# Reshaping a minibinder against a SHOCT domain-containing protein

The surface this binder covers, on a bacterial SHOCT domain-containing protein, is assembled from helices, strands and loops. Acidic side chains lie beside aromatic and aliphatic ones, with stretches of exposed backbone between them. The binder is a helical miniprotein of 73 residues. All structures and effects on binding here are computed predictions, not laboratory measurements.

Target sequence: MGKSLMGNNKPSPKHDPKTGYPGASKSNIPDIETGQELLEDSYGSSKVKQRYVWYRGRLVEFQPGNDGTWHDYTVDGNEVPIDVLRQMRDDGIITNSEYQKLKKGKK

Starting binder: MEKDLEEAERRFRRRMRRLRLRFGDDPKKEAAFREIERKLYALFLRFLAEGKEDADEEIARIPQEFMDELLSQ

This is the structural model for those sequences.
Amino acid sequence: MGKSLMGNNKPSPKHDPKTGYPGASKSNIPDIETGQELLEDSYGSSKVKQRYVWYRGRLVEFQPGNDGTWHDYTVDGNEVPIDVLRQMRDDGIITNSEYQKLKKGKK
Amino acid sequence: MEKDLEEAERRFRRRMRRLRLRFGDDPKKEAAFREIERKLYALFLRFLAEGKEDADEEIARIPQEFMDELLSQ
């Protein structure tokens, strides 16, 4: 949980993905409702503040802003933390074969 | 215990939502998604009869069972 409540790169004032998607997608998310749905279904990590979700064949990273909002970017599998990829595999969102390929930045 | 079954159902519904979001609006995949939902209902009936722990694992496996179909398109 944060060490200092002040002066870090960590989200403040907000950490809850239940709110905060403002639109203006960089991942071709068509509207605020869809982006908020994706944010709510995204996976968190014990190692980083970003959250990750699959959308229409793309991996999307949500970056928390200091204003309590979330901004999205498309990423490759090797940019996703390994604990997130494992959650996706364990949930059946990707196969074990896909997990191995994504770890390596596969084609 | 009824709480645990409701949580398993919510987890499964969330997984199905995540799969639909991943693969998008491809109508060729709708039959696979309907089949997995039908199997979920059958598993709820068995869960009531046999116990939560076995059904919970099978609920977790259903998306994996359909992944070959989803990826082969």
């Amino acid at each position: 949980m944060g060490k200092s409540l002040m002066g870090n790169n960590k989200p403040s004032p907000k950490h809850d993905p239940k709110t905060g998607y403002p639109g203006a997608s960089k991942s071709n998310i068509p509207d605020i409702e869809t982006g908020q749905e994706l944010l709510e279904d995204s996976y968190g990590s014990s190692k980083v503040k970003q959250r990750y979700v699959w959308y229409r064949g793309r991996l999307v990273e949500f970056q928390p802003g200091n204003d309590g909002t979330w901004h999205d970017y498309t990423v490759d599998g090797n940019e996703v933390p390994i604990d997130v990829l494992r959650q996706m595999r364990d949930d059946g969102i990707i196969t074990n074969s896909e997990y191995q390929k994504l770890k390596k930045g596969k084609k | 215990m009824e709480k645990d079954l409701e949580e398993a159902e919510r987890r499964f519904r969330r997984r199905m939502r995540r799969l639909r979001l991943r693969f998008g609006d491809d109508p060729k995949k709708e039959a696979a998604f309907r089949e997995i939902e039908r199997k979920l209902y059958a598993l709820f009936l068995r869960f009531l009869a046999e116990g939560k722990e076995d059904a919970d694992e099978e609920i977790a496996r259903i998306p994996q069972e359909f992944m070959d179909e989803l990826l082969s398109q």

At the start, the binder's first helix pairs Arg15 and Arg18 with target Asp91, Arg17 with target Asp41, and Arg22 with target Glu98. Its third helix rests against target Thr95 and Glu98. Each mutant is made from the best design so far and compared with it.

## 1. Met67→Leu

What is the call on Met67→Leu: keep, cut or indifferent?

Result: Cut; predicted binding worsens. In the third helix, methionine rests against target Thr95. The branched leucine keeps that contact and adds target Ile94, so the contacts do not explain the loss.

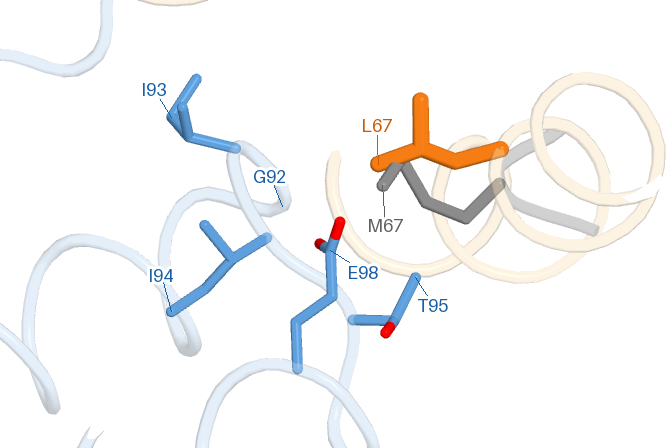
Met67→Leu near target Ile94 and Thr95, with the old side chain gray, the new one orange and target residues blue. Dashes in these pictures mark polar contacts in a single prediction; only those that persist from model to model count as bonds in the text.

## 2. Leu21→Tyr and Lys29→Arg

Do Leu21→Tyr and Lys29→Arg make this a weaker binder?

Result: No, a stronger one is predicted, and both changes carry forward. In the first helix, Tyr21 preserves leucine's packing against target Leu38 and its backbone hydrogen bond to target Arg56. It also reaches target Asp41, whose carboxylate suits a hydrogen bond from the tyrosine hydroxyl. Position 29, in the second helix, makes no lasting target contact either way. Tyrosine is therefore the likelier contributor, though neither change is tested alone.

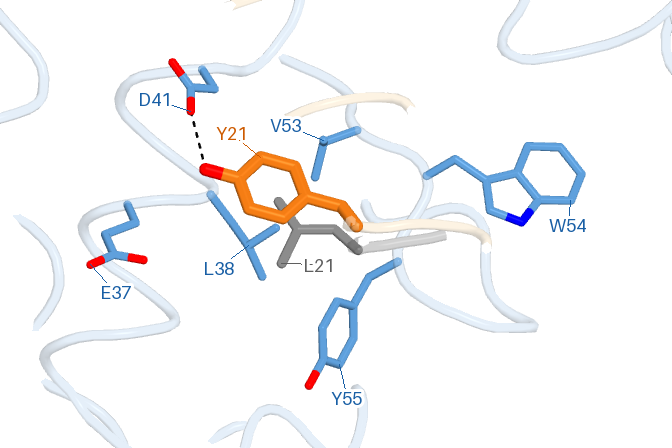
Leu21→Tyr beside target Leu38, Asp41 and Tyr55.

## 3. Arg14→Ala and Arg18→Tyr

Is it true that Arg14→Ala with Arg18→Tyr leaves binding unaffected?

Result: No, predicted binding drops sharply, and the pair is discarded. In the first helix, Arg14 forms a salt bridge with target Asp41. Arg18 forms one with target Asp91 and hydrogen-bonds to the backbone of target Asp41 and Ser42. Removing two positive charges from this acidic patch plausibly hurts, but the mutant cannot be placed reliably on the target.

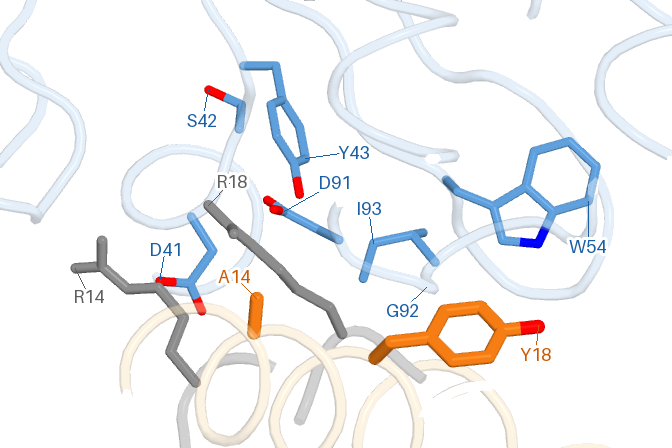
Arg14→Ala and Arg18→Tyr near target Asp41, Tyr43 and Asp91.

## 4. Tyr21→Trp

What consequence does Tyr21→Trp have for binding?

Result: Modelled binding becomes stronger, and tryptophan stays. Its indole can also donate a hydrogen bond, and the bond to target Asp41 survives. The larger ring keeps target Leu38 while spreading onto target Thr34, Glu37 and Tyr55. Covering more surface without giving up the polar contact probably accounts for the gain.

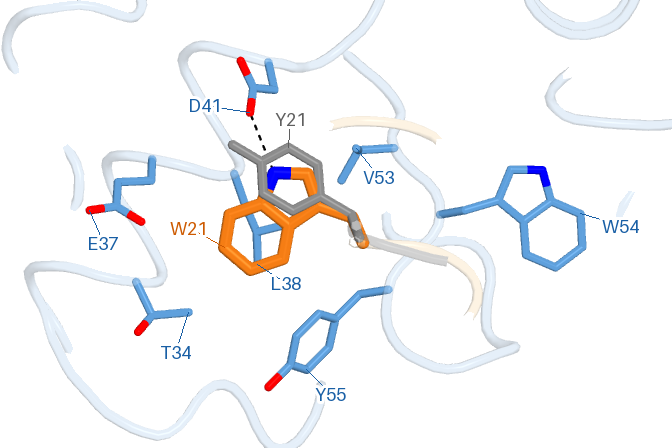
Tyr21→Trp among target Thr34, Glu37, Leu38, Asp41 and Tyr55.

## 5. Arg18→Val and Trp21→Lys

Is binding worse or better with Arg18→Val and Trp21→Lys?

Result: Far worse in the prediction, so neither is kept. No dependable bound structure emerges. Valine cannot reproduce arginine's salt bridge to target Asp91, and slender lysine lacks the broad face that tryptophan lays against target Leu38 and Tyr55. Either loss could matter.

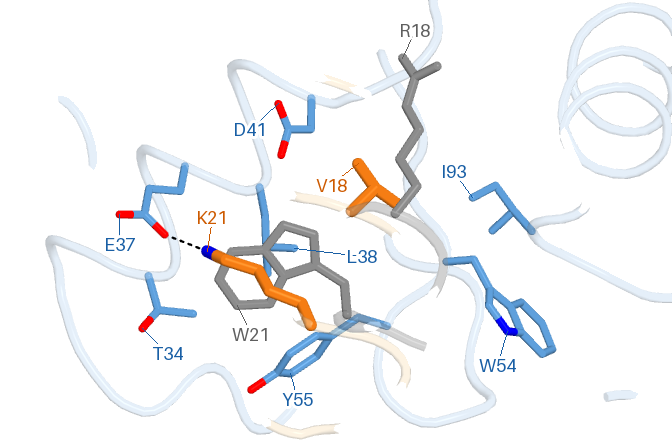
Arg18→Val and Trp21→Lys near target Leu38, Asp41 and Ile93.

## 6. Arg18→Tyr and Ala60→Leu

Keep, cut or indifferent: which fits Arg18→Tyr with Ala60→Leu?

Result: Cut; predicted binding is much weaker. Ala60, in the third helix, sits against target Asp90, where leucine may be too bulky. Tyr18 also removes the charge facing target Asp91. With the binder's placement uncertain, both explanations remain guesses.

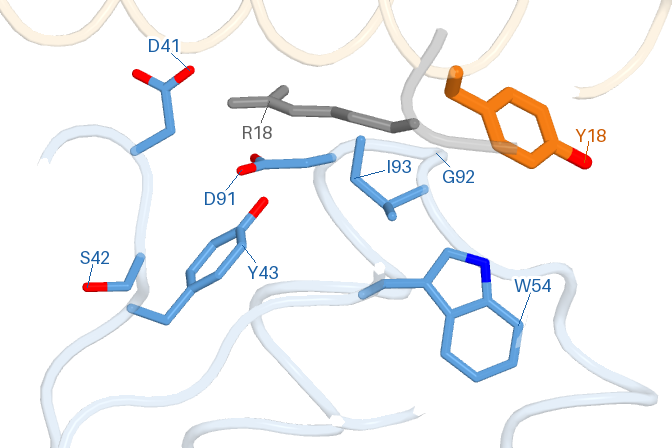
Arg18→Tyr beside target Asp41, Tyr43 and Asp91.

## 7. Arg18→Leu

Does Arg18→Leu make this a weaker binder?

Result: No, predicted binding is about the same, and Arg18 stays. Leucine preserves the packing against target Asp41, Tyr43 and Ile93 but gives up the salt bridge and hydrogen bonds. Binder Arg14, a helical turn away, takes over bonding to the backbone of target Asp41 and Ser42, which may compensate.

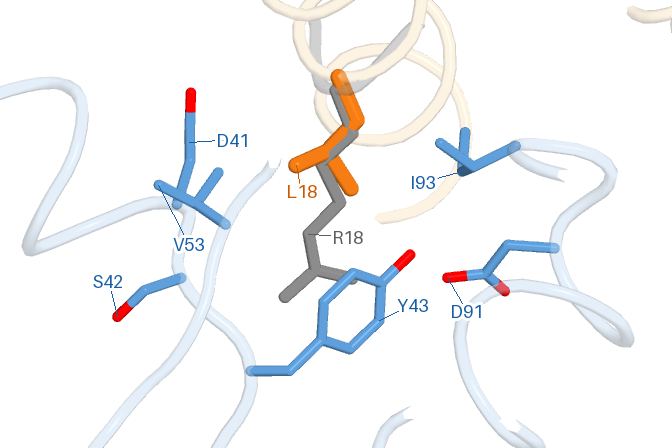
Arg18→Leu among target Asp41, Ser42, Tyr43 and Ile93.

## 8. Arg18→Leu and Trp21→Tyr

Is it true that Arg18→Leu with Trp21→Tyr leaves binding unaffected?

Result: Yes, computed binding is essentially unaffected, and the best design so far stands. Leu18 packs as in mutant 7, and Arg14 again steps in. Tyr21 keeps its hydrogen bond to target Asp41 but loses target Thr34, Glu37 and Tyr55. Given mutant 4, the contacts do not explain why the smaller ring has no clear cost here.

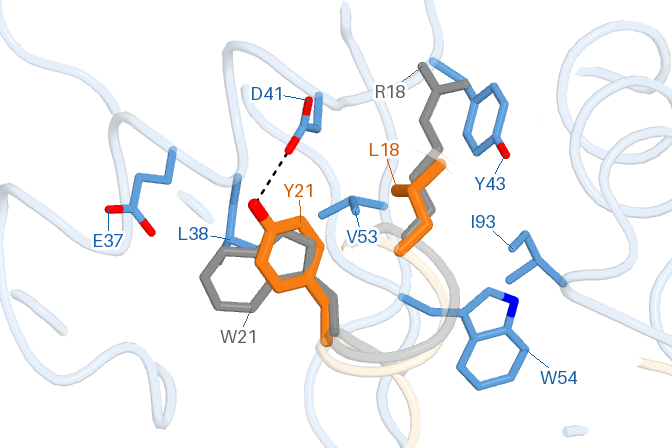
Arg18→Leu and Trp21→Tyr near target Leu38, Asp41 and Tyr43.

## 9. Arg18→Lys

What does Arg18→Lys do to binding?

Result: Predicted binding becomes much weaker, so arginine remains. Lysine retains the packing and the salt bridge to target Asp91 but loses the hydrogen bonds to the backbone of target Asp41 and Ser42. Unlike in the leucine mutants, Arg14 does not replace them. Satisfying that backbone may matter more than charge, although contacts with target Asp90 and Gly92 also disappear elsewhere.

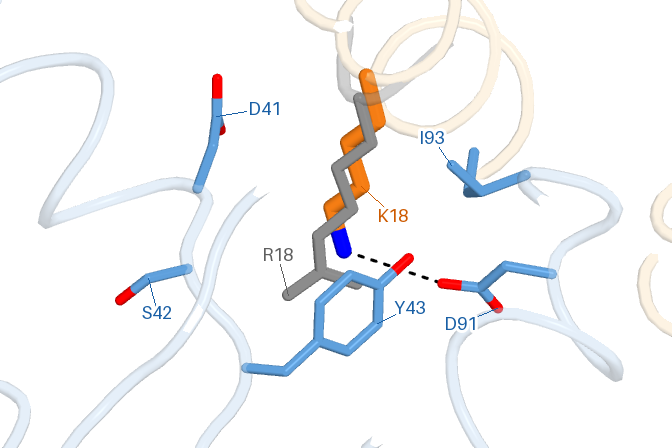
Arg18→Lys beside target Asp41, Ser42 and Asp91.

## 10. Arg15→Asp and Arg22→Lys

Is binding worse or better with Arg15→Asp and Arg22→Lys?

Result: Much worse, by prediction, and both are dropped. No trustworthy complex is obtained. Asp15 would put a negative charge opposite target Asp91, turning attraction into repulsion. Lys22 stays positive but may struggle to engage both target Glu98 and the backbone of target Ile93, as arginine does.

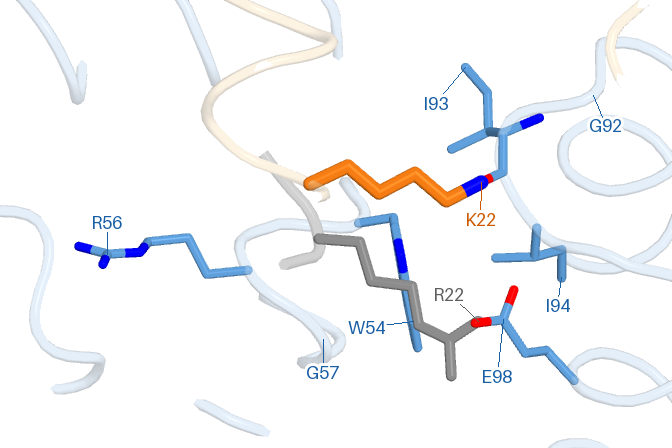
Arg22→Lys near target Trp54, Ile93 and Glu98.

## 11. Arg17→Lys and Arg18→Tyr

What is the call on Arg17→Lys with Arg18→Tyr: keep, cut or indifferent?

Result: Cut; modelled binding worsens greatly, and the binder's position is unresolved. Lys17 could in principle preserve the salt bridge to target Asp41. Suspicion falls on Tyr18, whose rigid ring may fit poorly beside target Tyr43 and Ile93, but it again comes with a second change.

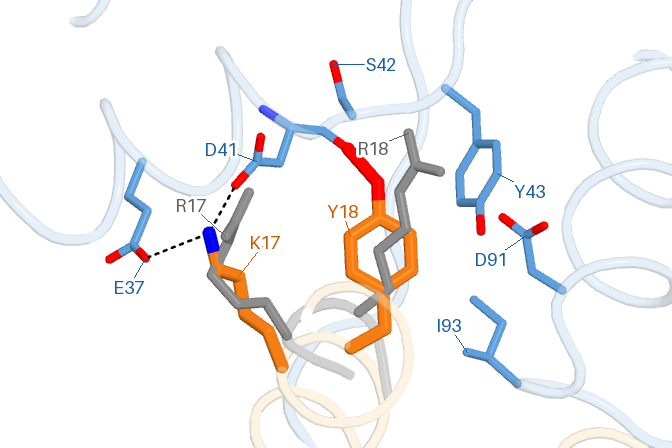
Arg17→Lys and Arg18→Tyr near target Asp41, Tyr43 and Ile93.

## 12. Arg14→Asn and Trp21→Val

Do Arg14→Asn and Trp21→Val make this a weaker binder?

Result: Yes, a far weaker one is predicted, and neither change survives. Arg14 only grazes target Glu40 and Asp41 in the best design so far, whereas Trp21 covers a broad patch that valine is too short to span. That suggests lost packing, though there is no reliable structure to confirm it.

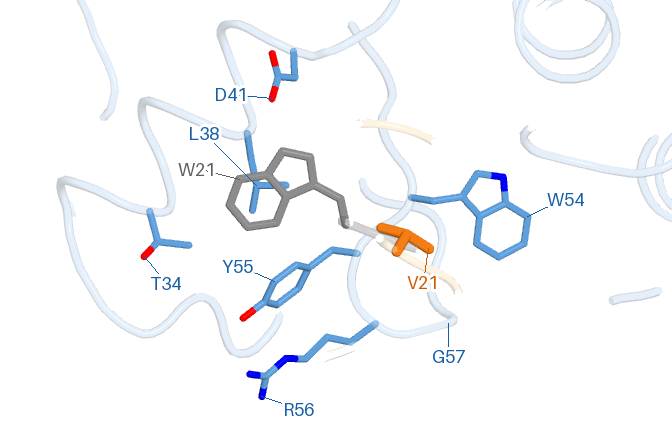
Trp21→Val, overlaid on the earlier design's pose, near target Thr34, Leu38 and Tyr55.

## 13. Arg15→Leu

Is it true that Arg15→Leu leaves binding unaffected?

Result: No, expected binding falls steeply, so Arg15 is retained. Arginine lies against target Asp91 and forms a salt bridge that leucine cannot make. The mutant finds no convincing position on the target. Because this change comes alone, it points directly to Arg15, probably through its charge pairing.

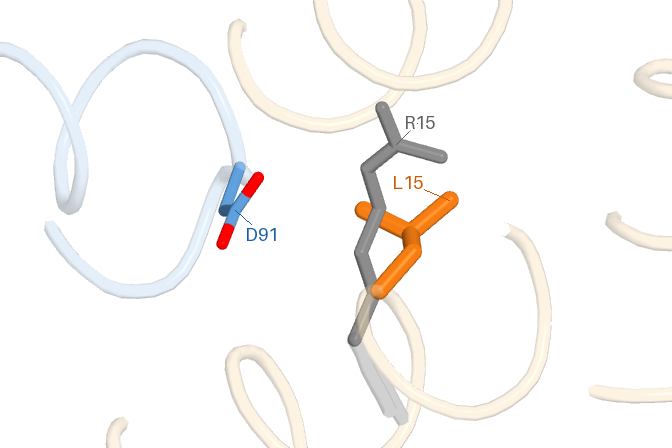
Arg15→Leu, overlaid on the earlier design's pose, opposite target Asp91.

## 14. Pro63→Thr and Leu71→Val

What consequence do Pro63→Thr and Leu71→Val have for binding?

Result: Predicted binding weakens, and the pair is set aside. Both sit in the third helix, where position 63 still touches target Gly92 and position 71 still brushes target Glu98. The cost may be indirect, since binder Arg15 loses its salt bridge to target Asp91.

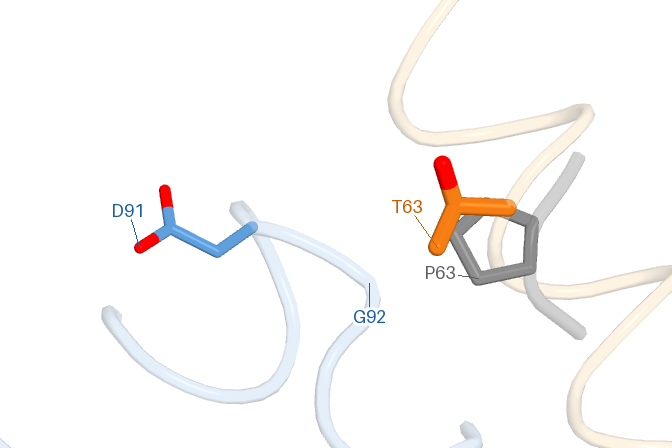
Pro63→Thr beside target Asp91 and Gly92.

## 15. Leu19→Phe and Leu71→Gln

Is binding worse or better with Leu19→Phe and Leu71→Gln?

Result: Far worse as modelled, so both leucines remain. In the first helix, Phe19 keeps target Ile93 and adds target Gly92, while Gln71 only skims the surface. Meanwhile, binder Pro63 loses target Gly92, and binder Gln64 loses its hydrogen bond to the backbone of target Ile94. The larger ring may be crowding the third helix away from this loop.

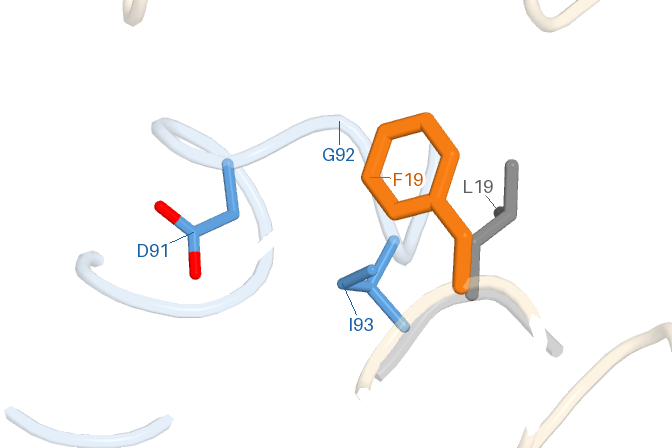
Leu19→Phe beside target Gly92 and Ile93.

## 16. Arg18→Tyr and Gln64→Pro

Keep, cut or indifferent: where does Arg18→Tyr with Gln64→Pro land?

Result: Cut; computed binding is far poorer, with no credible bound arrangement. Gln64 touches target Thr95 and hydrogen-bonds to the backbone of target Ile94. Proline cannot donate that bond and may distort the third helix, on top of the loss of Arg18's polar contacts.

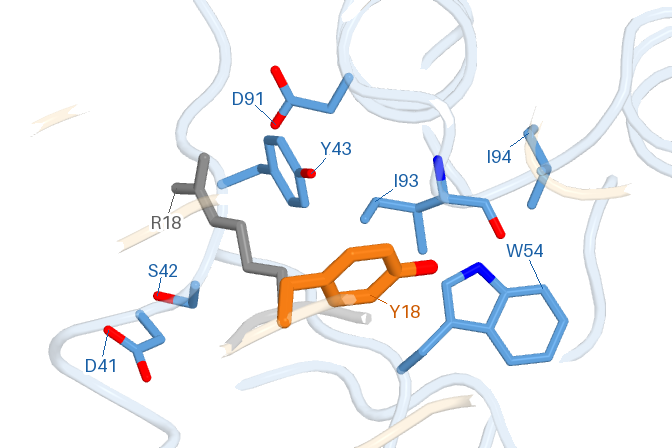
Arg18→Tyr, overlaid on the earlier design's pose, near target Asp41, Ser42 and Asp91.

## 17. Pro63→Ile and Met67→Leu

Do Pro63→Ile and Met67→Leu make this a weaker binder?

Result: No, predicted binding is stronger, and both carry forward. Ile63 touches target Gly92 as proline does, while Leu67 extends methionine's contact with target Thr95 to target Ile93 and Ile94. Leu67 alone fares worse in the starting design, so context appears to matter. Replacing proline may let the helix seat leucine better, but Ile63 is not tested alone.

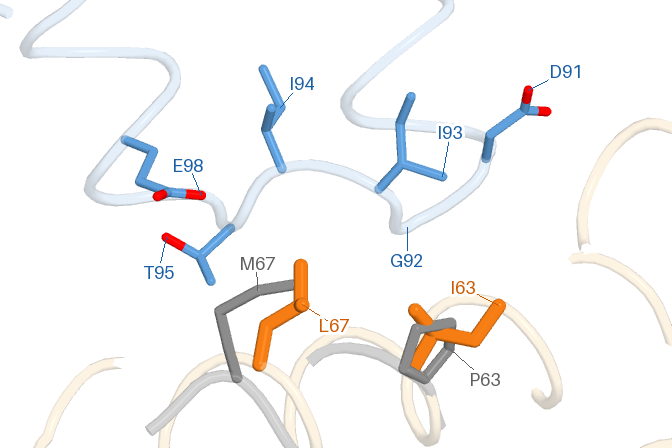
Pro63→Ile and Met67→Leu along target Gly92, Ile93, Ile94 and Thr95.

## 18. Arg22→Ser

Is it true that Arg22→Ser leaves binding unaffected?

Result: No, predicted binding drops heavily, and arginine stays. Serine still touches target Trp54 but loses the salt bridge to target Glu98 and the hydrogen bonds to the backbone of target Arg56, Gly57 and Ile93. These losses apparently outweigh any relief from removing a positive charge near target Lys107.

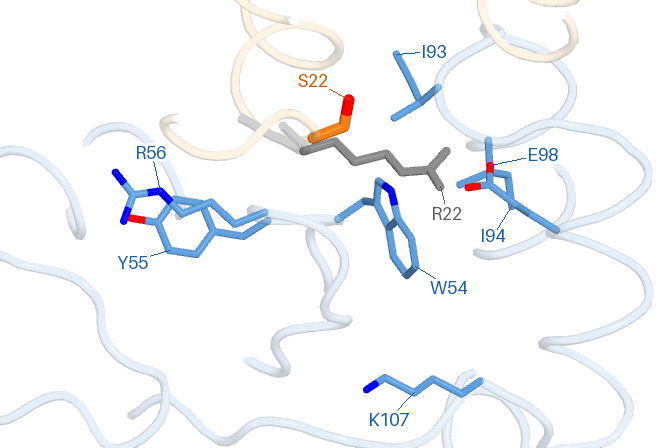
Arg22→Ser among target Trp54, Ile93, Glu98 and Lys107.

## 19. Arg22→Phe and Ile63→Gln

What do Arg22→Phe and Ile63→Gln do to binding?

Result: Modelled binding becomes much weaker, and both are rejected. Phenylalanine cannot pair with target Glu98, and glutamine puts a polar group where isoleucine meets target Gly92. The complex is too uncertain to inspect, but mutant 18 suggests that losing Arg22 could be enough.

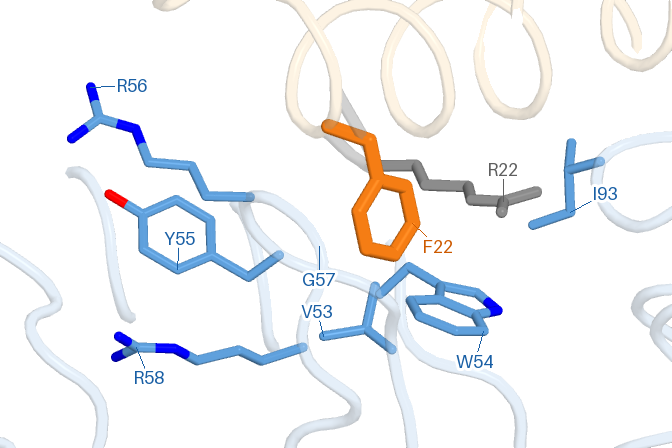
Arg22→Phe, overlaid on the earlier design's pose, near target Trp54, Arg56 and Ile93.

## What this target wants from a binder

The best design overall is mutant 17, which carries Leu21→Trp, Lys29→Arg, Pro63→Ile and Met67→Leu. It is predicted to bind far better than the start, with a confidently modelled interface.

Final binder: MEKDLEEAERRFRRRMRRLRWRFGDDPKREAAFREIERKLYALFLRFLAEGKEDADEEIARIIQEFLDELLSQ

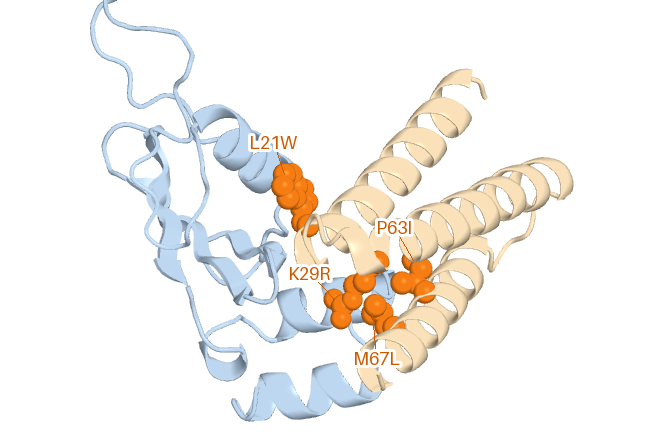
The final complex, with the target pale blue, the binder pale orange and side chains that differ from the start as orange spheres.

The predictions favor a first helix with Arg15 facing target Asp91 and Arg22 reaching target Glu98 and the nearby backbone. At binder position 21, they favor a large aromatic that covers target Leu38 and donates a hydrogen bond to target Asp41, with tryptophan preferred. Position 18 accepts arginine or leucine against target Tyr43 and Ile93, apparently provided that some arginine bonds to the backbone of target Asp41 and Ser42.

Along the target loop from Gly92 to Thr95, the favored arrangement pairs aliphatic Ile63 and Leu67 on the binder, with Leu19 and Gln64 retained. The clearest changes to avoid are leucine at 15, lysine at 18 and serine at 22. Tyrosine at 18, phenylalanine at 19, valine or lysine at 21 and proline at 64 also look unfavorable, though each is seen only alongside another change.